# Mutating a nanobody against a bacterial STAS domain protein

The target was a bacterial STAS domain-containing protein. The site was a helical stretch near its C-terminus, where acidic and hydrophobic side chains lay together, with an N-terminal loop alongside.

Target sequence: MKFTIDKHEKYVIIQPHVELLDGDSAPKIKLEFLLRNSGGQRNIVFDLSHVKDADSSGLRTGLLAHRLCKAAGGVFILACANQRIKNLISVCKLDGVLTVAPNTAEAEDLIFSKELEKDLRGATEEG

Starting nanobody (VHH): EVQLVESGGGLVQAGGSLRLFCAASGFTVSDYFMAWLRQAPGKRREWVADIRPSGRAYYADSVKDRFTISRDNAKNTVSLQMNSLKPEDTAIYFCARLDVVRGPGGGSRRLTEVYWGQGTQVTVSS

Here is the predicted structure of the unmutated complex.
């Protein structure tokens, strides 16, 4: 399975090159999330641009990533999710758990805003 | 010369509402990232909300669905509508202009400079 990996100072954008997030693709995606988490990454954008559908295995892998990012003090964001994936999240009652953005630019903007107090902490630490 | 002046703070009972205003001079608010941050006694300054030149707004989880950031380009002001206030919202609220650039090659956004107002006190009593 191929990924496009776009590393930034405070986050990584991971785009899997699969059409289905299922029992076949989920283990490889899980390994990628675990590797990023063990390397200290706290903010992950999961770019679903190529993904047409998902099942419970795919969704559980997203939940793992959410928990890993939250424990590290960051955020996990699903970008470019199509309507089928948004419906699955809603049916599973995960709208309050999984963060969805319409595109990677909006996901990056949300991460920038959530990182503001950490950035300002460095500037005002002595004060 | 960049100046930011906050107003609208005060004492309010829990469940009440307040609207904060930030009058800006020396620049056009719609050209910049504009933010509200707050600082409770003994705590670090925390991000509350920001609005981008595009008009897109982002909120901290603790205030989402209760607070609304907006701007009035004709008056060159930014405001924060605060509804369903809680004692935990008690803080000095600061308006800020954030100077943001993209890194080399169109990379990630970086904060380069912050211009602060003096702050306005909001106190929410039970």

Every structure, gain, loss and tie below was computed rather than measured. Numbering runs sequentially along each chain and follows no antibody scheme.

At the start, the binder's CDR2 met target E106, D109, L110 and S113. Hydrophobic residues from CDR1, CDR3 and the framework covered target F112, L116 and L120. All mutations were in the binder, and each mutant was made from the running best and compared with it.

## 1. Y58->N

Y58->N left the nanobody about as likely to bind, by the model. This CDR2 tyrosine had rested against target D109 and L110. Asparagine kept L110 and hydrogen-bonded to target S113, while binder R56 gained a salt bridge to D109. The new polar contacts may have offset the lost ring. The start remained the running best.

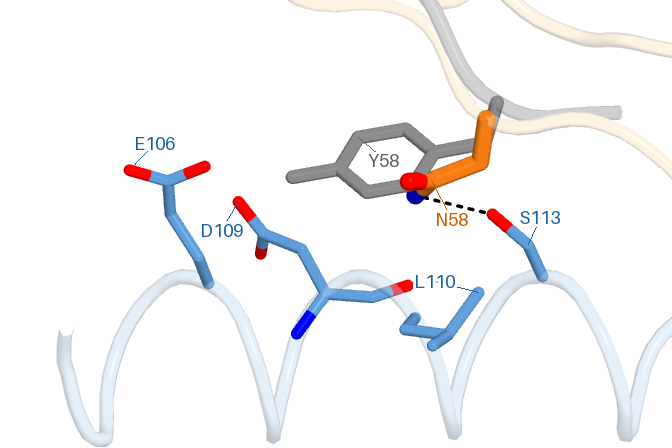
Y58->N near target D109, L110 and S113, with the old side chain gray, the new one orange and target residues blue. Throughout, dashed lines are the polar contacts of just the one model drawn; the text follows the consensus of the predictions, so the two can differ.

## 2. R52->K/S108->I

R52->K/S108->I was a predicted tie and was not kept. In CDR2, arginine had made a salt bridge to target D109 and hydrogen bonds to its backbone and to S113. Lysine paired with target E106 and D109 but made neither hydrogen bond. In CDR3, I108 reached target D109 and F112, while the pose shifted and binder R109 lost its hold on both. These exchanges apparently balanced.

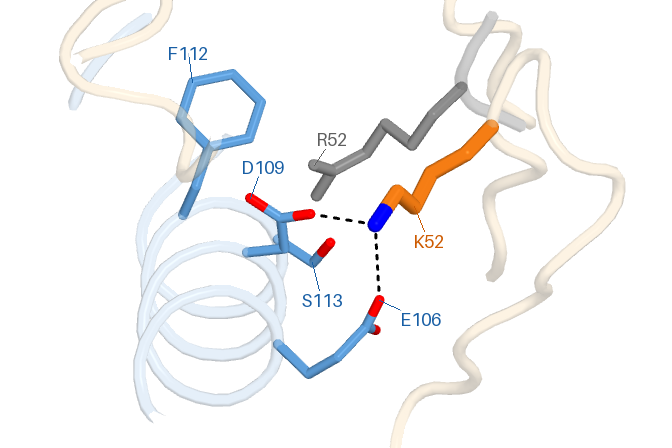
R52->K beside target E106, D109, F112 and S113.

## 3. Y58->K/L98->M/V100->L/G107->L

Y58->K/L98->M/V100->L/G107->L produced a large predicted loss. Besides removing the CDR2 tyrosine, it altered CDR3 residues L98 and V100, which had touched target L116 and F112, respectively. Binder G107 had had no steady partner. The mutant could not be placed reliably, so contacts could not explain the loss.

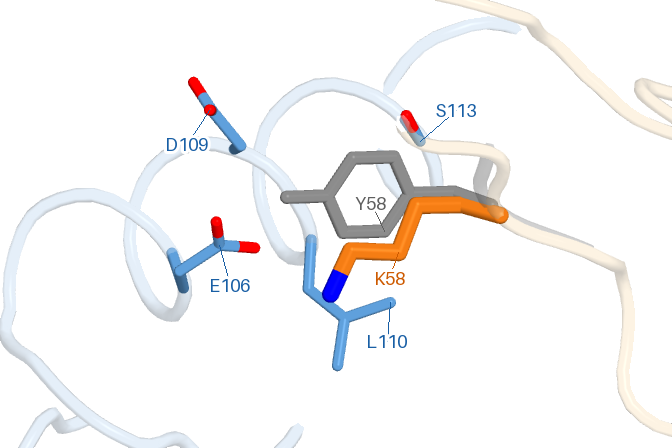
Y58->K laid onto the earlier design's pose, near target D109, L110 and S113.

## 4. D50->T/S108->Y

With D50->T/S108->Y, the nanobody was expected to be a much weaker binder. D50 in CDR2 had hydrogen-bonded to target S113, and binder S108 had only grazed the target loop. No trustworthy pose emerged. A lost hydrogen bond or a crowded tyrosine could have been responsible, but the two were not separated.

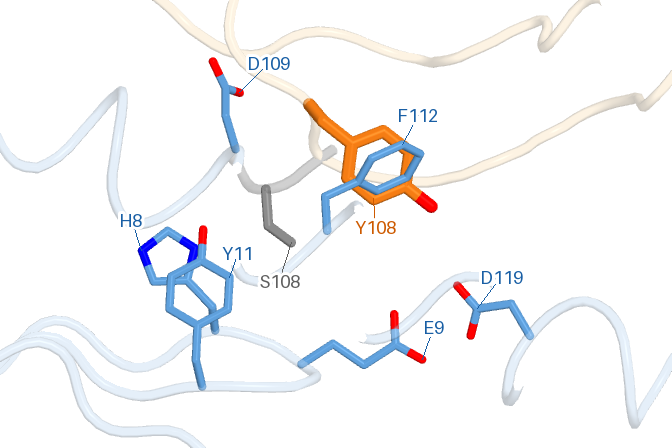
S108->Y superimposed on the earlier design's pose, with target H8, E9, Y11 and F112.

## 5. G107->H

G107->H made no appreciable difference to predicted binding. Histidine gave this previously unengaged CDR3 position a contact with target H8, but that touch seemed to be worth little. The start was still the running best.

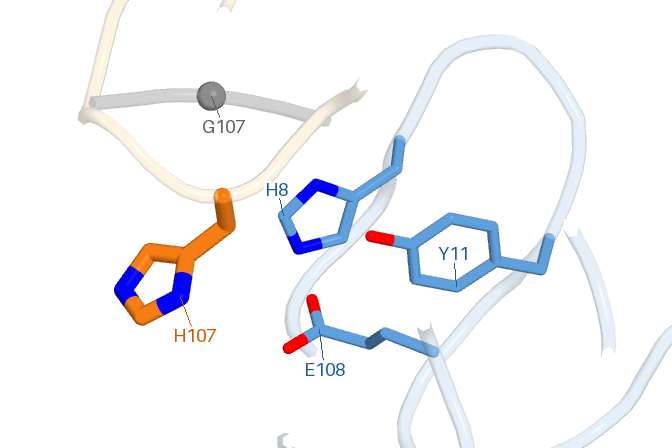
G107->H with target H8, Y11 and E108.

## 6. F33->E/Y58->F/L98->K/S108->A

The mutant F33->E/Y58->F/L98->K/S108->A was far less likely to bind, by the model. F33 in CDR1 and L98 in CDR3 had covered target F112 and L116, and both now carried charges. Burying charge against hydrocarbon is costly, which made them likelier culprits than the hydroxyls removed at binder positions 58 and 108. Without a dependable pose, that remained an inference.

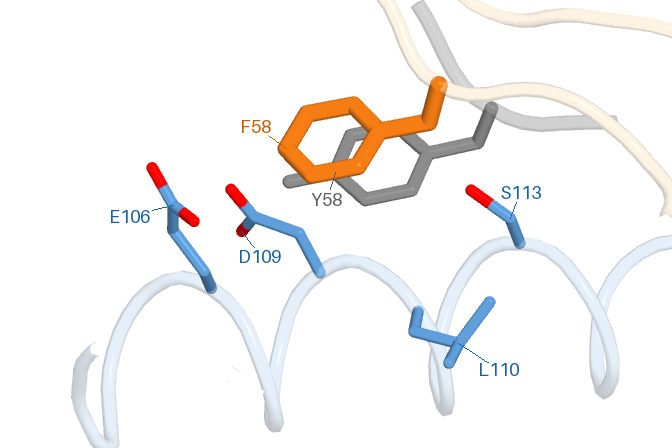
Y58->F near target E106, D109, L110 and S113.

## 7. R110->D

R110->D gave a predicted loss. The CDR3 arginine had merely brushed target E9 and F112, but aspartate put a negative charge close to E9. Repulsion probably explained why so peripheral a position mattered.

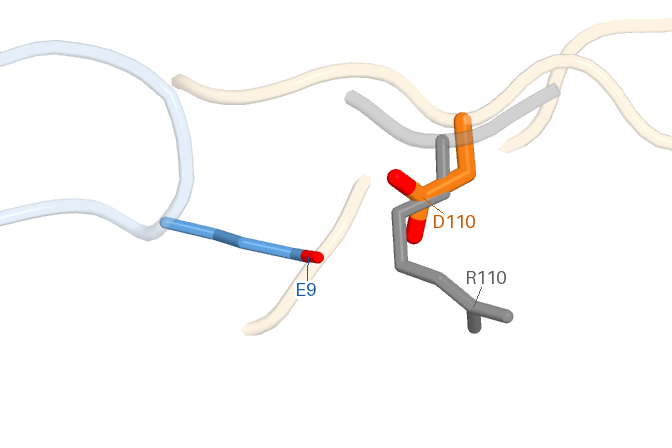
R110->D beside target E9.

## 8. R52->H/S108->D

R52->H/S108->D was expected to be a stronger binder and became the running best. Histidine kept a contact with target D109 and the hydrogen bond to S113, but gave up the salt bridge and backbone hydrogen bond. Where serine had hardly reached the loop, binder D108 lay against target H8 and hydrogen-bonded to it and to the backbone of E9, despite that residue's like charge. Binder D50 and Y58 also gained contacts with target L116 and S113, respectively. Anchoring the loop plausibly helped, though neither mutation was tested alone here.

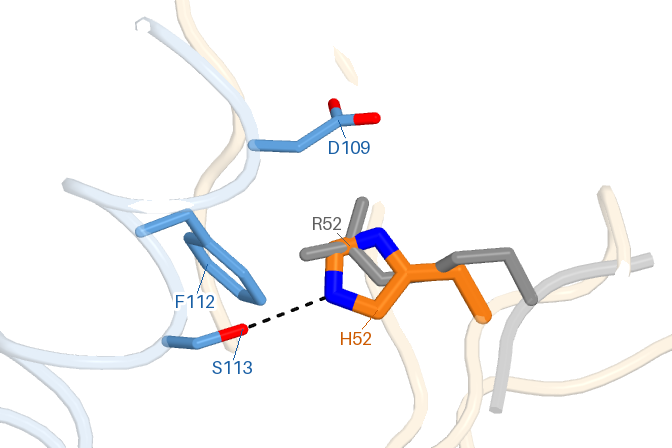
R52->H with target D109, F112 and S113.

## 9. F33->I/D50->H/Y59->E/R109->N

A large predicted loss followed F33->I/D50->H/Y59->E/R109->N. Binder I33 and N109 still touched target F112, but the CDR3 salt bridge from position 109 to target D109 was gone. Binder H50 hydrogen-bonded to target S113 while H52 and Y58 lost their contacts with it, suggesting crowding within CDR2. Binder E59 found no steady partner, and framework W47 came away from target K114. No single mutation could be blamed.

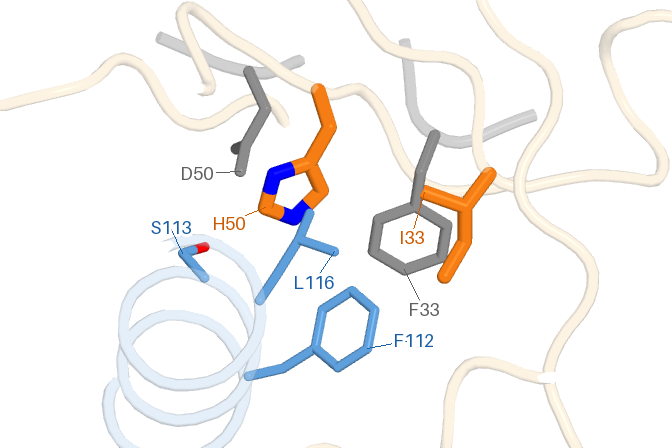
D50->H and F33->I against target F112, S113 and L116.

## 10. D31->S/F33->M/L98->I/L111->I

D31->S/F33->M/L98->I/L111->I was more likely to bind, by the model, and all four mutations were carried forward. Binder M33 spanned target F112 and L116, where phenylalanine had met only F112, and I98 stayed on L116. In CDR3, I111 touched target F112 and D119, where leucine had touched L120. Binder R109 added a hydrogen bond to the backbone of target E108, while position 31 in CDR1 remained unengaged. A better hydrophobic fit was a reasonable reading, but the credit belonged to the set.

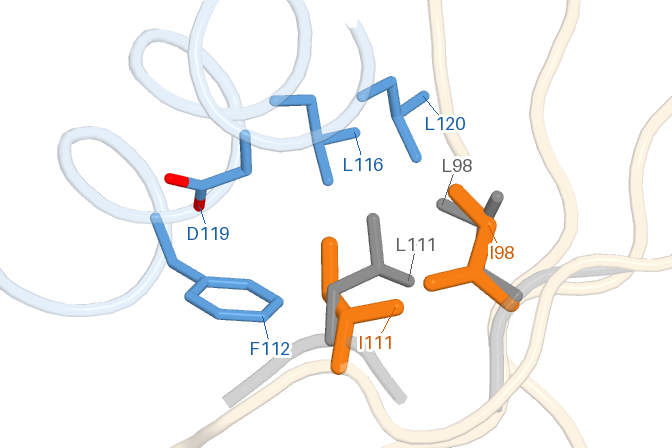
L111->I and L98->I with target F112, L116, D119 and L120.

## 11. H52->R

H52->R brought a predicted gain and became the running best. Arginine restored the salt bridge and backbone hydrogen bond to target D109 while still bonding to S113, a reach that suits its broad guanidinium group. This apparently outweighed the framework contacts lost between binder L37 and target L120, and between binder R44 and target E125. It also suggested that S108->D had driven the gain in mutant 8.

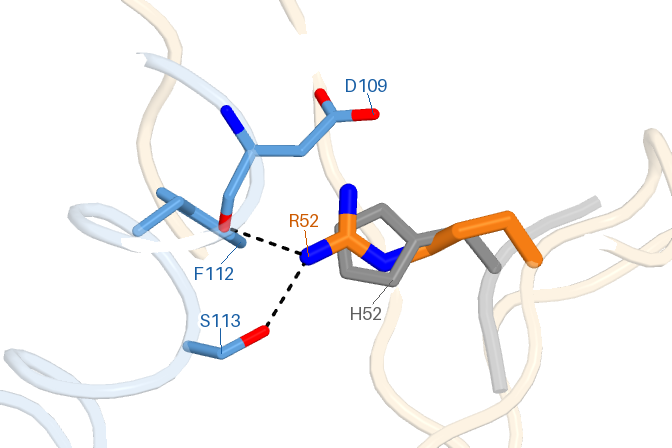
H52->R beside target D109, F112 and S113.

## 12. R109->W

R109->W was expected to be a weaker binder. Tryptophan lay against target Y11 and F112 but lost arginine's salt bridge to D109 and hydrogen bond to the E108 backbone. New links from binder R102 to target D109, and from the binder's G107 backbone to target Y11, apparently did not compensate.

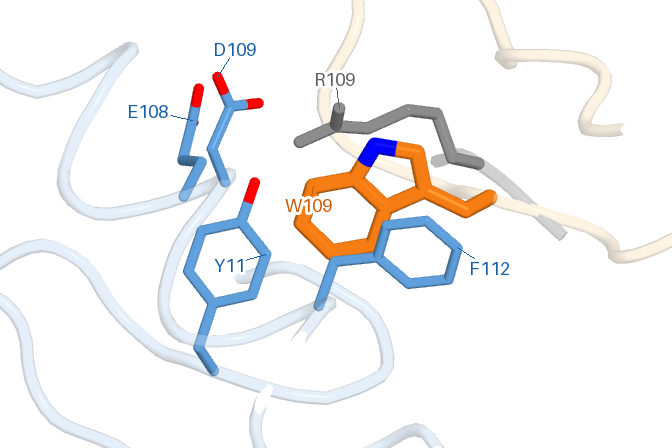
R109->W near target Y11, E108, D109 and F112.

## 13. M33->F/R109->W

By the model, M33->F/R109->W was much less likely to bind. Binder F33 retained methionine's partners, target F112 and L116. W109 spread across target K10, Y11, I111, F112 and E115 and hydrogen-bonded to D119. Yet arginine's polar links were again missing, and binder D108 no longer rested on target H8. The steeper loss than with R109->W alone argued for methionine at 33, at least in this background, although the contacts at 33 did not show why.

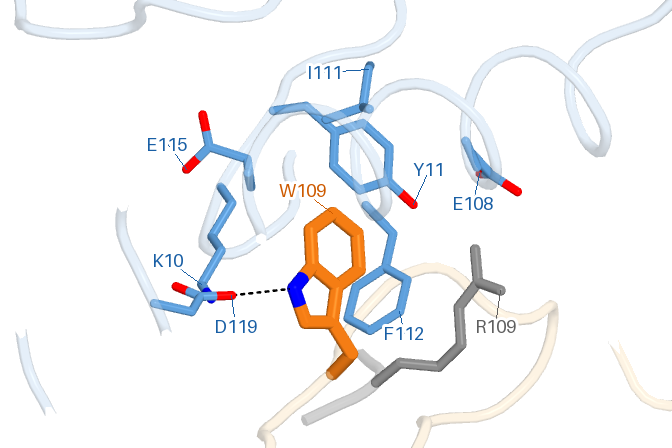
R109->W among target K10, Y11, I111, F112, E115 and D119.

## 14. M33->I/D108->F/R109->P/E113->G

M33->I/D108->F/R109->P/E113->G came out as a predicted loss. Binder F108 lay across target K10, Y11, E108, I111 and F112 but gave up the hydrogen bonds to H8 and E9. Binder P109 and I33 each kept only target F112, and CDR3 position 113 had no steady contact before or after. Added hydrophobic contact seemed a poor trade for the polar anchors, even with a new salt bridge from binder R102 to target E108.

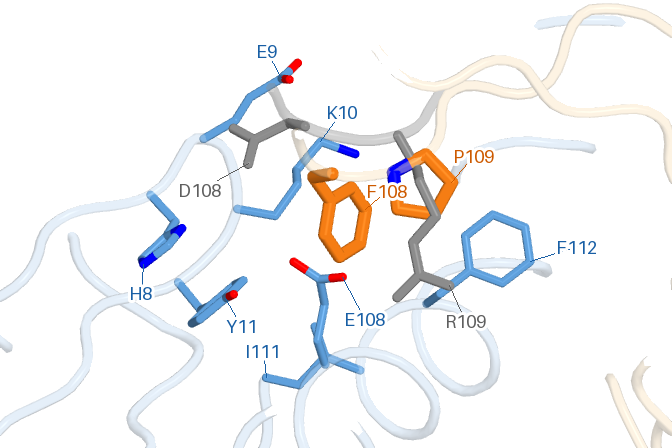
D108->F and R109->P with target H8, E9, K10, Y11, E108, I111 and F112.

## 15. D108->L/I111->R

D108->L/I111->R was expected to be a far weaker binder. Neither new side chain engaged the target steadily, so the loop hydrogen bonds vanished along with isoleucine's contacts to target F112, D119 and L120. Binder R109 also lost its salt bridge and its contact with F112, and Y58 left target L110. Putting hydrocarbon at a polar spot and charge at a largely hydrophobic one probably loosened the wider interface.

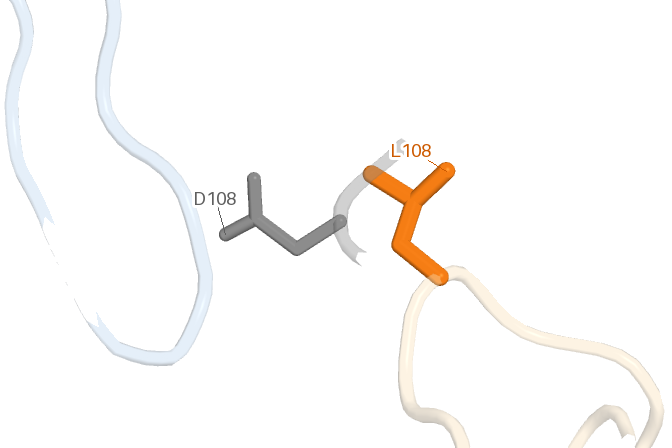
D108->L with the old binder laid onto the new pose and no target residue near enough to draw.

## What this target wants from a binder

The best design overall was mutant 11, which differed from the start by D31->S/F33->M/L98->I/S108->D/L111->I. It was expected to be a far stronger binder than the start, and its interface was modelled with confidence.

Final nanobody: EVQLVESGGGLVQAGGSLRLFCAASGFTVSSYMMAWLRQAPGKRREWVADIRPSGRAYYADSVKDRFTISRDNAKNTVSLQMNSLKPEDTAIYFCARIDVVRGPGGGDRRITEVYWGQGTQVTVSS

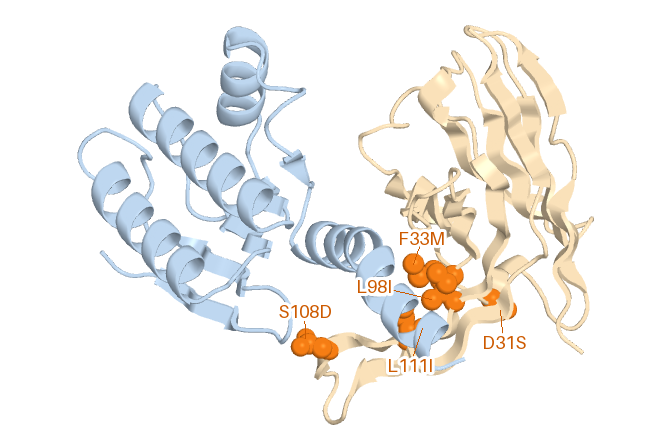
The final complex, with the target pale blue, the binder pale orange and side chains that differ from the start as orange spheres.

The predictions favored hydrophobic cover for target F112, L116 and L120, supplied by binder M33, I98, V100, I111 and V114 with framework W47 and W116. Around target E106, E108 and D109, they favored arginines at binder positions 52 and 109, each combining a salt bridge with a backbone hydrogen bond, supported by the unvaried R56. Binder D50 and R52 shared target S113, and aspartate at binder 108 tied CDR3 to the target loop at H8 and E9. Binder positions 58 and 107 tolerated asparagine and histidine, respectively.

The predictions disfavored an acid at binder 110 and the exchange of polar anchors at 108 and 109 for bulk, even when the larger side chain touched more of the target. Charges at binder 33, 98 and 111 also looked best avoided, though that evidence came only from combined mutations.